Designing an antibody against ribosome-binding factor A

The target is ribosome-binding factor A from Chloroflexota, with the sequence: MNRRLDRINFTIRKILGEIISTDLSDPRLSSVISVTEVSTSPDLANASVYISVFLNEQTSDDVLKALSAASGKMQKLLSGRVRIRRIPKLTFFIDSHIDDGLRMDTLISDAIASDNK

The starting antibody Fv, numbered sequentially along each chain, is: VH: DVQLQESGPSLVKPSQTLSLTCSVTGDSILSDSWSWIRKFPGNRLEYMGYVGSKGKKKYNPSLKSRISITRDTSKNQYYLDLNSVTTEDTATYYCANVFGYYWGQGTLVTVSA VL: DIVLTQSPATLSVTPGNSVSLSCRASQSKSPPEHWYQQKSHESPRLLIKARKIRASGIPSRFSGSGSGTDFTLSINSVETEDFGMYFCQQQGRNFVTFGGGTKLEIK

Structure prediction before any mutation:
Amino acid sequence: MNRRLDRINFTIRKILGEIISTDLSDPRLSSVISVTEVSTSPDLANASVYISVFLNEQTSDDVLKALSAASGKMQKLLSGRVRIRRIPKLTFFIDSHIDDGLRMDTLISDAIASDNK
Amino acid sequence: DVQLQESGPSLVKPSQTLSLTCSVTGDSILSDSWSWIRKFPGNRLEYMGYVGSKGKKKYNPSLKSRISITRDTSKNQYYLDLNSVTTEDTATYYCANVFGYYWGQGTLVTVSA
Amino acid sequence: DIVLTQSPATLSVTPGNSVSLSCRASQSKSPPEHWYQQKSHESPRLLIKARKIRASGIPSRFSGSGSGTDFTLSINSVETEDFGMYFCQQQGRNFVTFGGGTKLEIK
Repeated sequence: MNRRLDRINFTIRKILGEIISTDLSDPRLSSVISVTEVSTSPDLANASVYISVFLNEQTSDDVLKALSAASGKMQKLLSGRVRIRRIPKLTFFIDSHIDDGLRMDTLISDAIASDNK
Repeated sequence: DVQLQESGPSLVKPSQTLSLTCSVTGDSILSDSWSWIRKFPGNRLEYMGYVGSKGKKKYNPSLKSRISITRDTSKNQYYLDLNSVTTEDTATYYCANVFGYYWGQGTLVTVSA
Repeated sequence: DIVLTQSPATLSVTPGNSVSLSCRASQSKSPPEHWYQQKSHESPRLLIKARKIRASGIPSRFSGSGSGTDFTLSINSVETEDFGMYFCQQQGRNFVTFGGGTKLEIK
């Protein structure tokens, strides 16, 4: 059971990574993106998909919105490339979601320091 | 399982181009973004550059005029070319995915006359 | 240019004791985010990502913390397998940089 789920998770991770790179043209996905982990439920109904990104021009929210909007397309493409009993619904999470908060704190600190001199 | 393996010359003469190959097995090169990193004598690490999953490239500004990173999706490989090397380019060279989850074992390249 | 200053350069510790390794960024806009471990004759291994998230398979004795430009790796009850080099890293919009490293060695 665990071995089978591990292979399914690895296969889904690989194929989703390929789909993001080759089949999705949404400009909100122009950042450097990697699918780092997939966790599929034992009944294969749902999969949690963990993403690492360099947040260059987009916020983490922009990336998640684009992936969520494309989740049906990705699920359909996945069904054509993997042989499993059931193709899971995809929910996306960003592993390195810290940049937006730190960047905002930095901008505020820089503005205050400039004002105070 | 994902494996990365560096290959190429261990000795390069000054002024030549250092060329390395990273072979990726167990994963598709299209599923991730791929980097080159080097470790100098004295244990200093330098991030050299990467090629993104969509083919875009970014190089360390200190190397920009000398470095090229390319990939061949049909061979599932990506490459480093570093032009006009000097003895200061002697290092252990690693291939890795951009986020550091997968690394090759490293290959020592010595630049010597 | 972003400089990550790690301190101390070398840290001697008796196994079983706890340690903290420091990483400080030269600019507040590019804070350190990741820690890597490199043991002798091995490739680097990601320990901590996004300042406080342990990478898969990393023991709970490793933890990351920090605020602003300061980033700390804590190792509770150091084990003999933990000796080696530790590097911090930042992934800023300009580029990726590493700290100079801290060598953790047996006392």

All structures here are computed rather than measured, and each effect comes from comparing the predicted interfaces of two designs.

What happens if heavy CDR-H2 changes from S to R at position 53, where the serine only grazes target S21 and I33? Predicted binding is sharply reduced, and the starting antibody remains the working design. The mutant cannot be placed on the target with confidence, so there are no new contacts to read. A long, charged arginine may simply not fit where the serine sits.

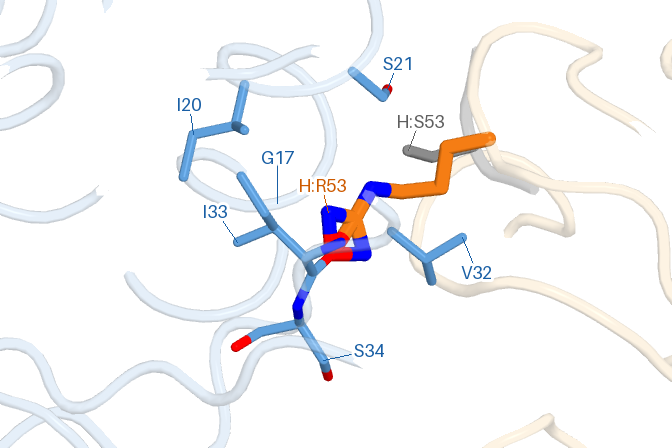
Heavy S to R at position 53, with the old side chain in gray, the new one in orange and target residues, including S21 and I33, in blue. These views use one predicted model apiece and draw its polar contacts as dashes; the text follows the consensus of the predictions, so the two can differ.

The next mutant combines heavy Y to L at position 50 with light A to H at position 50. The tyrosine rests against target V32 and F54, while the alanine, in CDR-L2, skims target S96 and I98. How does the pair fare? Predicted binding is improved, and both mutations enter the working design. The leucine keeps the tyrosine's hydrophobic partners, and the histidine reaches target D95 and S96. Light I53 also settles against target I98. Fuller contact along this target loop may help, though neither mutation can be credited alone.

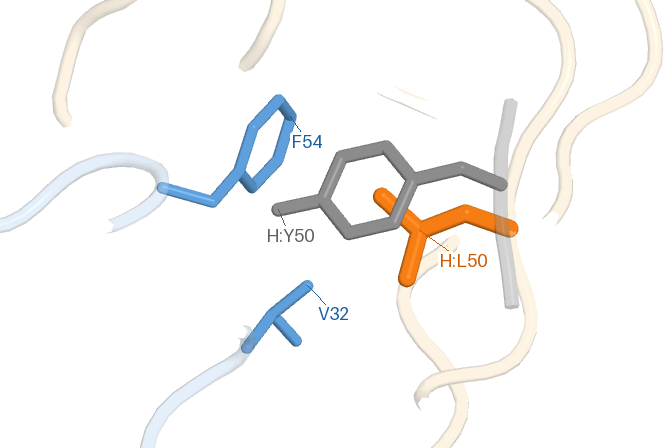
Heavy Y to L at position 50, shown with target V32 and F54.

Heavy S31, in CDR-H1, lies against K14 and G17 of a target helix, and light V96, in CDR-L3, touches target F54. What follows from heavy S to G at position 31 together with light V to L at position 96? Predicted affinity is much lower, and the pair is dropped. The glycine only brushes target G17 and E18, while the leucine still meets F54. Lost contact with the helix, a looser loop or crowding by the leucine could each be responsible.

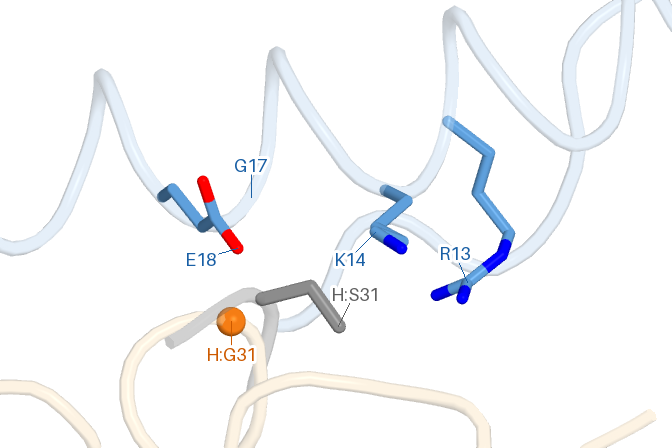
Heavy S to G at position 31, with target K14, G17 and E18.

What about heavy S to L at position 31, paired with heavy K to R at position 54? The serine contacts target K14 and G17. The lysine, in CDR-H2, hydrogen bonds to the backbone of target I20 and L24 and lies along S21 and L29. This mutant is predicted to be severely damaging and is discarded. Locally it looks richer, as the leucine adds target E18 and the arginine adds a backbone hydrogen bond to L29. However, heavy V2, S28 and D32 lose their respective contacts with target F10, E18 and S34, suggesting that the extra bulk unseats neighbouring parts of the heavy chain.

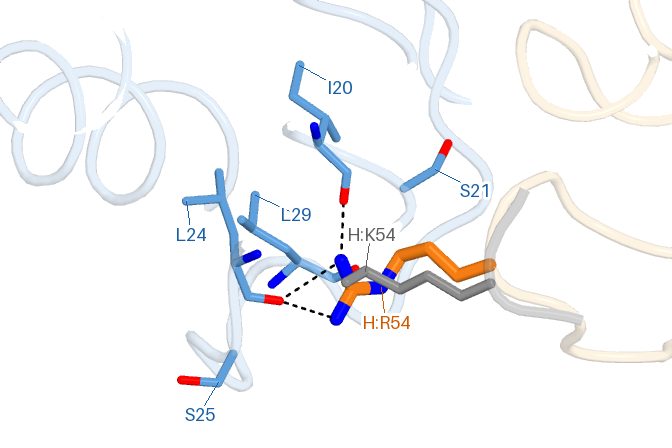
A close view of heavy K to R at position 54 and target I20, S21, L24 and L29.

Heavy D27 forms a salt bridge with target R13 and touches K14, while heavy S33 has only faint contact with target V32, I33 and S34. How do D to L at position 27 and S to T at position 33 affect this loop? They are predicted to impair binding, so neither is kept. The leucine lies against target F10 and K14, and the threonine meets V32 and hydrogen bonds to S34. Target R13 finds new partners in heavy D32 and Y102, while heavy F99 loses touch with target V53. With so much rearranged, the contacts single out no cause.

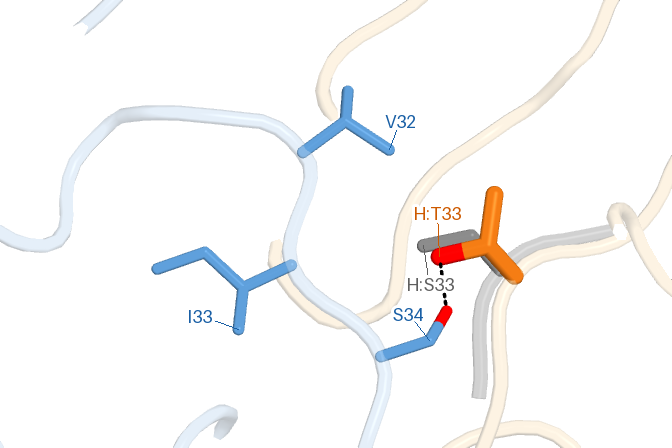
Heavy S to T at position 33, drawn with target V32, I33 and S34.

Suppose the only mutation is heavy S to A at position 33, at that same serine beside target V32, I33 and S34. What then? Predicted affinity is higher, and the alanine joins the working design. It barely reaches target V32, while elsewhere heavy Y101 gains a hydrogen bond to target D95. The local contacts do not explain the gain, but a small side chain with no hydroxyl to satisfy may sit more easily beside this strand.

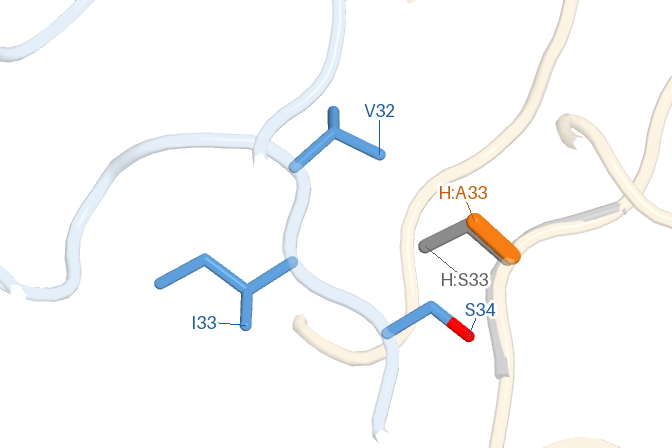
Heavy S to A at position 33, alongside target V32, I33 and S34.

What is the effect of heavy D to G at position 27 with heavy S to T at position 31? The aspartate pairs with target R13, and the serine sits against target K14 and G17. Predicted binding is greatly reduced, and the working design stays as it is. No reliable binding arrangement emerges. Glycine may loosen the loop, or the branched threonine may crowd the helix. Every mutant so far that replaces heavy S31 has fared badly, although each carries a second mutation.

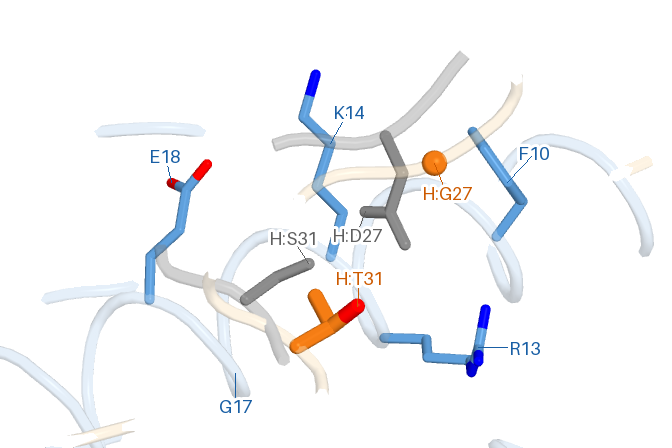
Heavy D to G at position 27 and S to T at position 31, with target R13, K14 and G17.

Heavy D32 hydrogen bonds to S34 on a target strand. How does D to E at position 32, which keeps the charge and adds one carbon, turn out? It is predicted to be damaging, and the aspartate stays. The glutamate retains the bond to S34 and even adds a salt bridge with target R13, so the contacts do not account for the loss. Perhaps the shorter side chain holds the loop in a better shape.

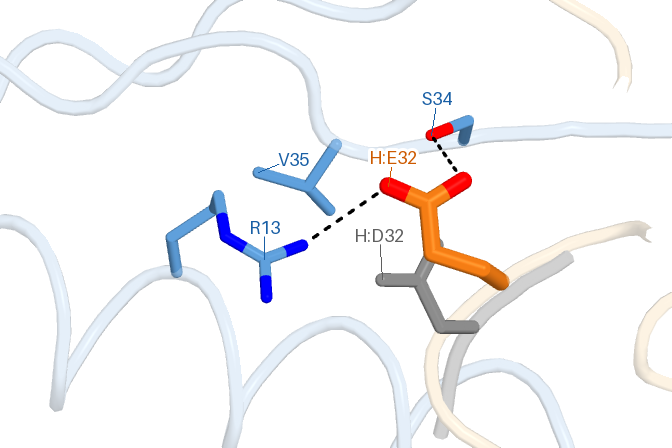
Heavy D to E at position 32, shown with target R13 and S34.

Heavy L50 contacts target V32 and F54, and light I53, in CDR-L2, rests on target I98. What comes of heavy L to W at position 50 and light I to Y at position 53? Predicted affinity falls steeply, and both are rejected. The tryptophan extends to target L55, but the tyrosine trades I98 for S96 and H97. Heavy K54 also loses target L29, and heavy K58 loses a salt bridge with target E57. One or both rings may be too large for sites that suit aliphatic side chains.

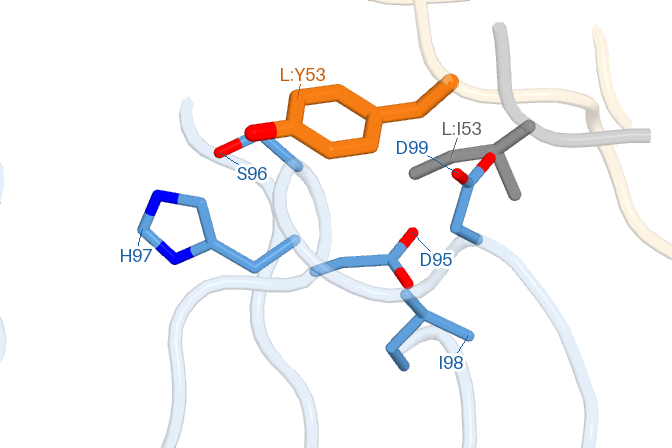
A close view of light I to Y at position 53 and target S96, H97 and I98.

Light Q91, in CDR-L3, also leans on target F54. What does Q to W at position 91 do there? The mutation is predicted to impair binding and is not carried forward. The tryptophan touches F54, but the antibody shifts on the target, and heavy V98 and F99 both lose their contact with that phenylalanine. The large ring probably gains its place at the expense of its neighbours.

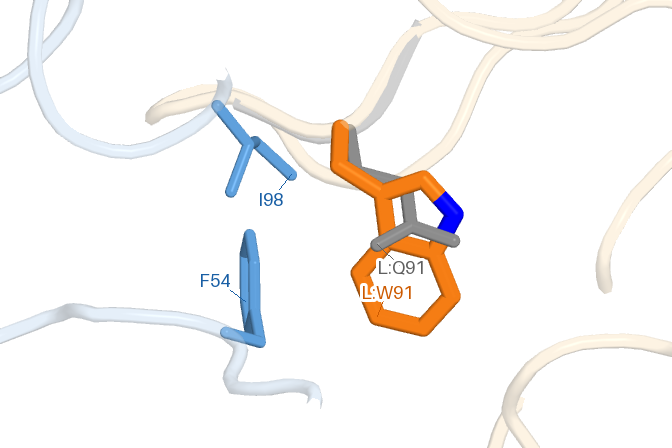
Light Q to W at position 91 with target F54 and I98, the earlier antibody overlaid on the mutant's pose.

Nearby, light G92 makes only glancing contact with target L55. Does G to S at position 92 matter? Predicted binding is essentially unchanged, and the working design keeps its glycine. The serine is just as marginal to L55, and a few contacts gained elsewhere bring no clear benefit. This position seems to lie at the rim, with room for a small side chain.

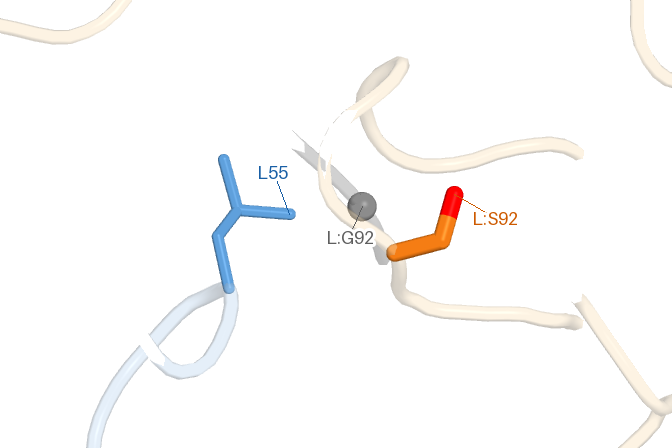
Light G to S at position 92, drawn with target L55.

Heavy Y101, in CDR-H3, rests against target T36 and hydrogen bonds to target D95. What is the result of Y to L at position 101? The mutation is predicted to be tolerated, but with no clear gain the tyrosine stays. Leucine cannot make the hydrogen bond and scarcely reaches T36, which suggests that neither contact carries much of the interface.

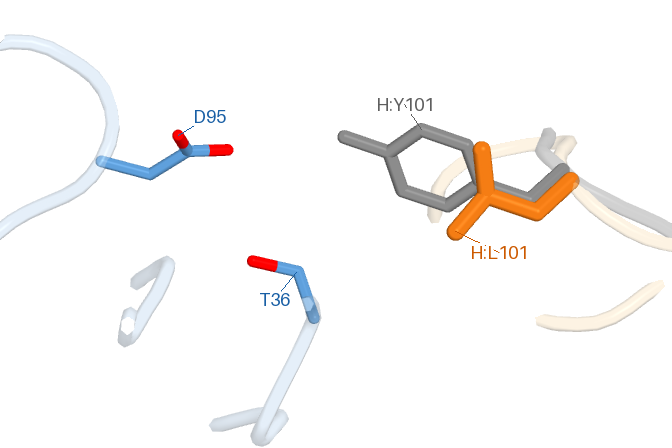
Heavy Y to L at position 101, with target T36 and D95.

How about light H to V at position 50, where the histidine now lies against target S96? Predicted affinity is lower, so the histidine is retained. The valine still touches S96, and heavy Y101 loses its bond to target D95, though the previous mutant gave up that bond without evident cost. More likely, a polar ring suits the surface around D95 and S96 better than a branched hydrocarbon does.

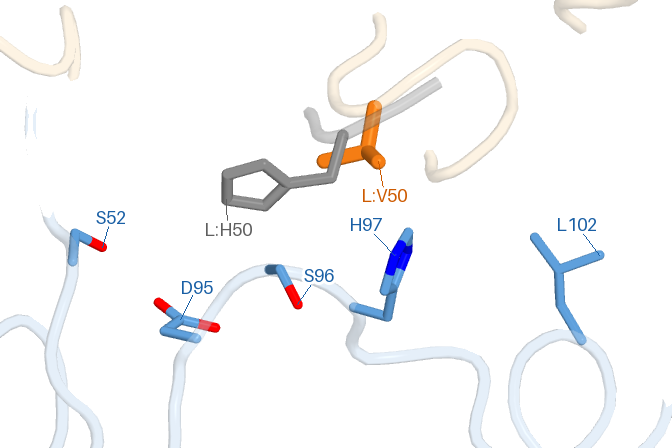
Light H to V at position 50, alongside target D95, S96 and H97.

Heavy L30, in CDR-H1, touches target T22 and hydrogen bonds through its backbone to target S21. What does L to F at position 30 bring? Predicted binding is reduced, and the leucine remains. The phenylalanine keeps both interactions and adds target E18, but heavy F99 loses target V53. The ring may nudge the heavy chain away from its best fit, and it is an unpromising partner for a charged glutamate.

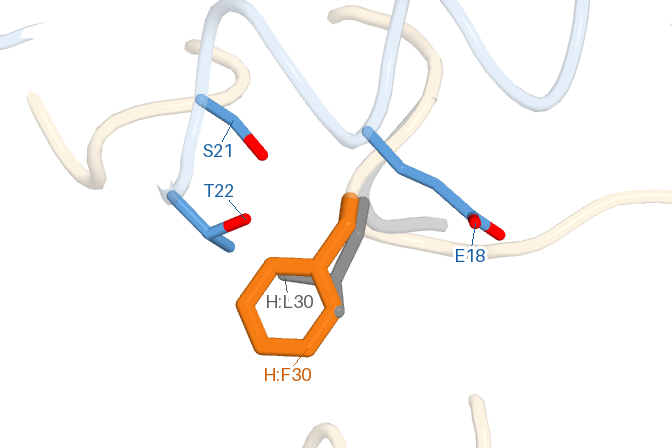
Heavy L to F at position 30, shown with target E18, S21 and T22.

Heavy D27 still forms its salt bridge with target R13, while light R93, in CDR-L3, just brushes target L55. What happens with heavy D to S at position 27 and light R to Q at position 93? Predicted binding is about the same, and neither mutation is adopted. The serine touches target K14, the glutamine has no lasting target contact, and heavy S28 loses its hydrogen bond to target E18. The salt bridge appears dispensable here, perhaps because heavy Y102 now hydrogen bonds to R13.

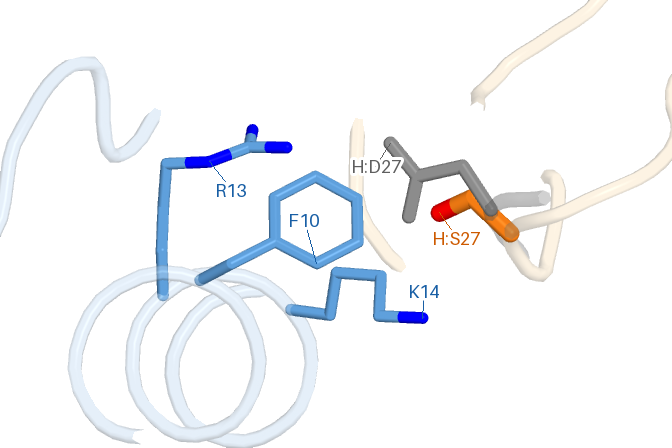
A close view of heavy D to S at position 27 and target F10, R13 and K14.

Heavy F99, in CDR-H3, lies across the target's strands at S34, S52, V53 and F54. How does F to W at position 99 fare? It is predicted to be advantageous and becomes part of the working design. The tryptophan keeps those partners, extends to target I33 and T36, and hydrogen bonds to S34. Its broad ring and polar NH probably suit a surface that mixes hydrophobic groups with hydroxyls.

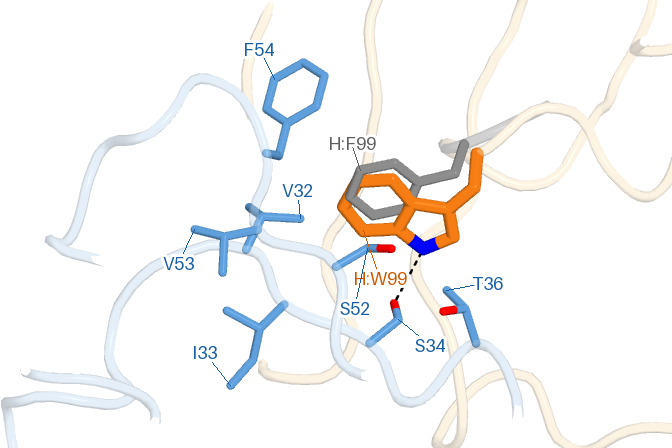
Heavy F to W at position 99, with target S34, T36, S52, V53 and F54.

Light K49, a framework residue, forms a salt bridge with target D95, and light Q91 touches target F54. What follows from K to R at position 49 together with Q to M at position 91? The pair is predicted to improve binding, and both are kept. The arginine preserves the salt bridge and also lies against D95, to which light H50 now hydrogen bonds in place of heavy Y101. The methionine contacts F54, plausibly offering a flexible, nonpolar fit that the bulky tryptophan at this position could not. Their separate contributions are unknown.

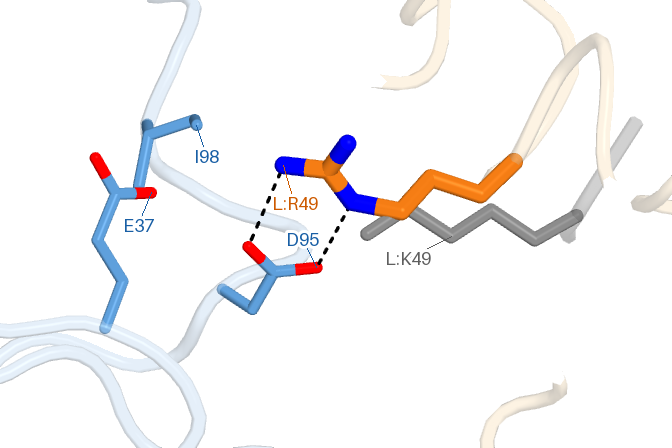
Light K to R at position 49, drawn with target E37, D95 and I98.

This last mutant is the best design overall, with a confidently modelled interface and much higher predicted affinity than the start. It carries heavy A33, L50 and W99 and light R49, H50 and M91, and its sequence is: VH: DVQLQESGPSLVKPSQTLSLTCSVTGDSILSDAWSWIRKFPGNRLEYMGLVGSKGKKKYNPSLKSRISITRDTSKNQYYLDLNSVTTEDTATYYCANVWGYYWGQGTLVTVSA VL: DIVLTQSPATLSVTPGNSVSLSCRASQSKSPPEHWYQQKSHESPRLLIRHRKIRASGIPSRFSGSGSGTDFTLSINSVETEDFGMYFCQQMGRNFVTFGGGTKLEIK

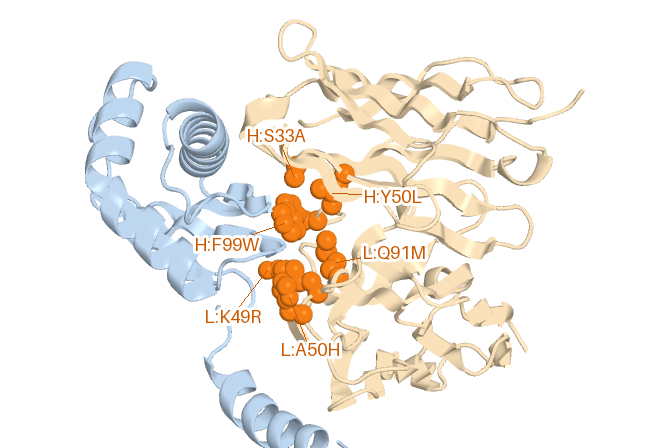
The whole final complex, with the target in pale blue, the antibody in pale orange and the side chains that differ from the start as orange spheres.

The predictions favor a binder that covers the target's strands around V32, S34 and F54. Heavy position 99 does best with tryptophan, which offers both breadth and a hydrogen bond, and heavy 33 with a small alanine. Around F54, the best design uses moderate nonpolar side chains at heavy 50 and light 91 and 96. At target D95 and S96, it uses a positive charge at light 49 and a polar ring at light 50, with isoleucine at light 53 against target I98.

Along the target helix, the predictions favor keeping leucine at heavy 30 and, less certainly, serine at heavy 31 and lysine at heavy 54. They also prefer the short aspartate at heavy 32 beside target S34. Heavy 101 and light 92 appear more forgiving, as do heavy 27 and light 93 when the replacements are polar. The main thing to avoid is added bulk at heavy 30, 32 and 53 or a large ring at light 91, and probably at heavy 50 or light 53. An extra contact is of little predicted value when the side chain making it displaces its neighbours.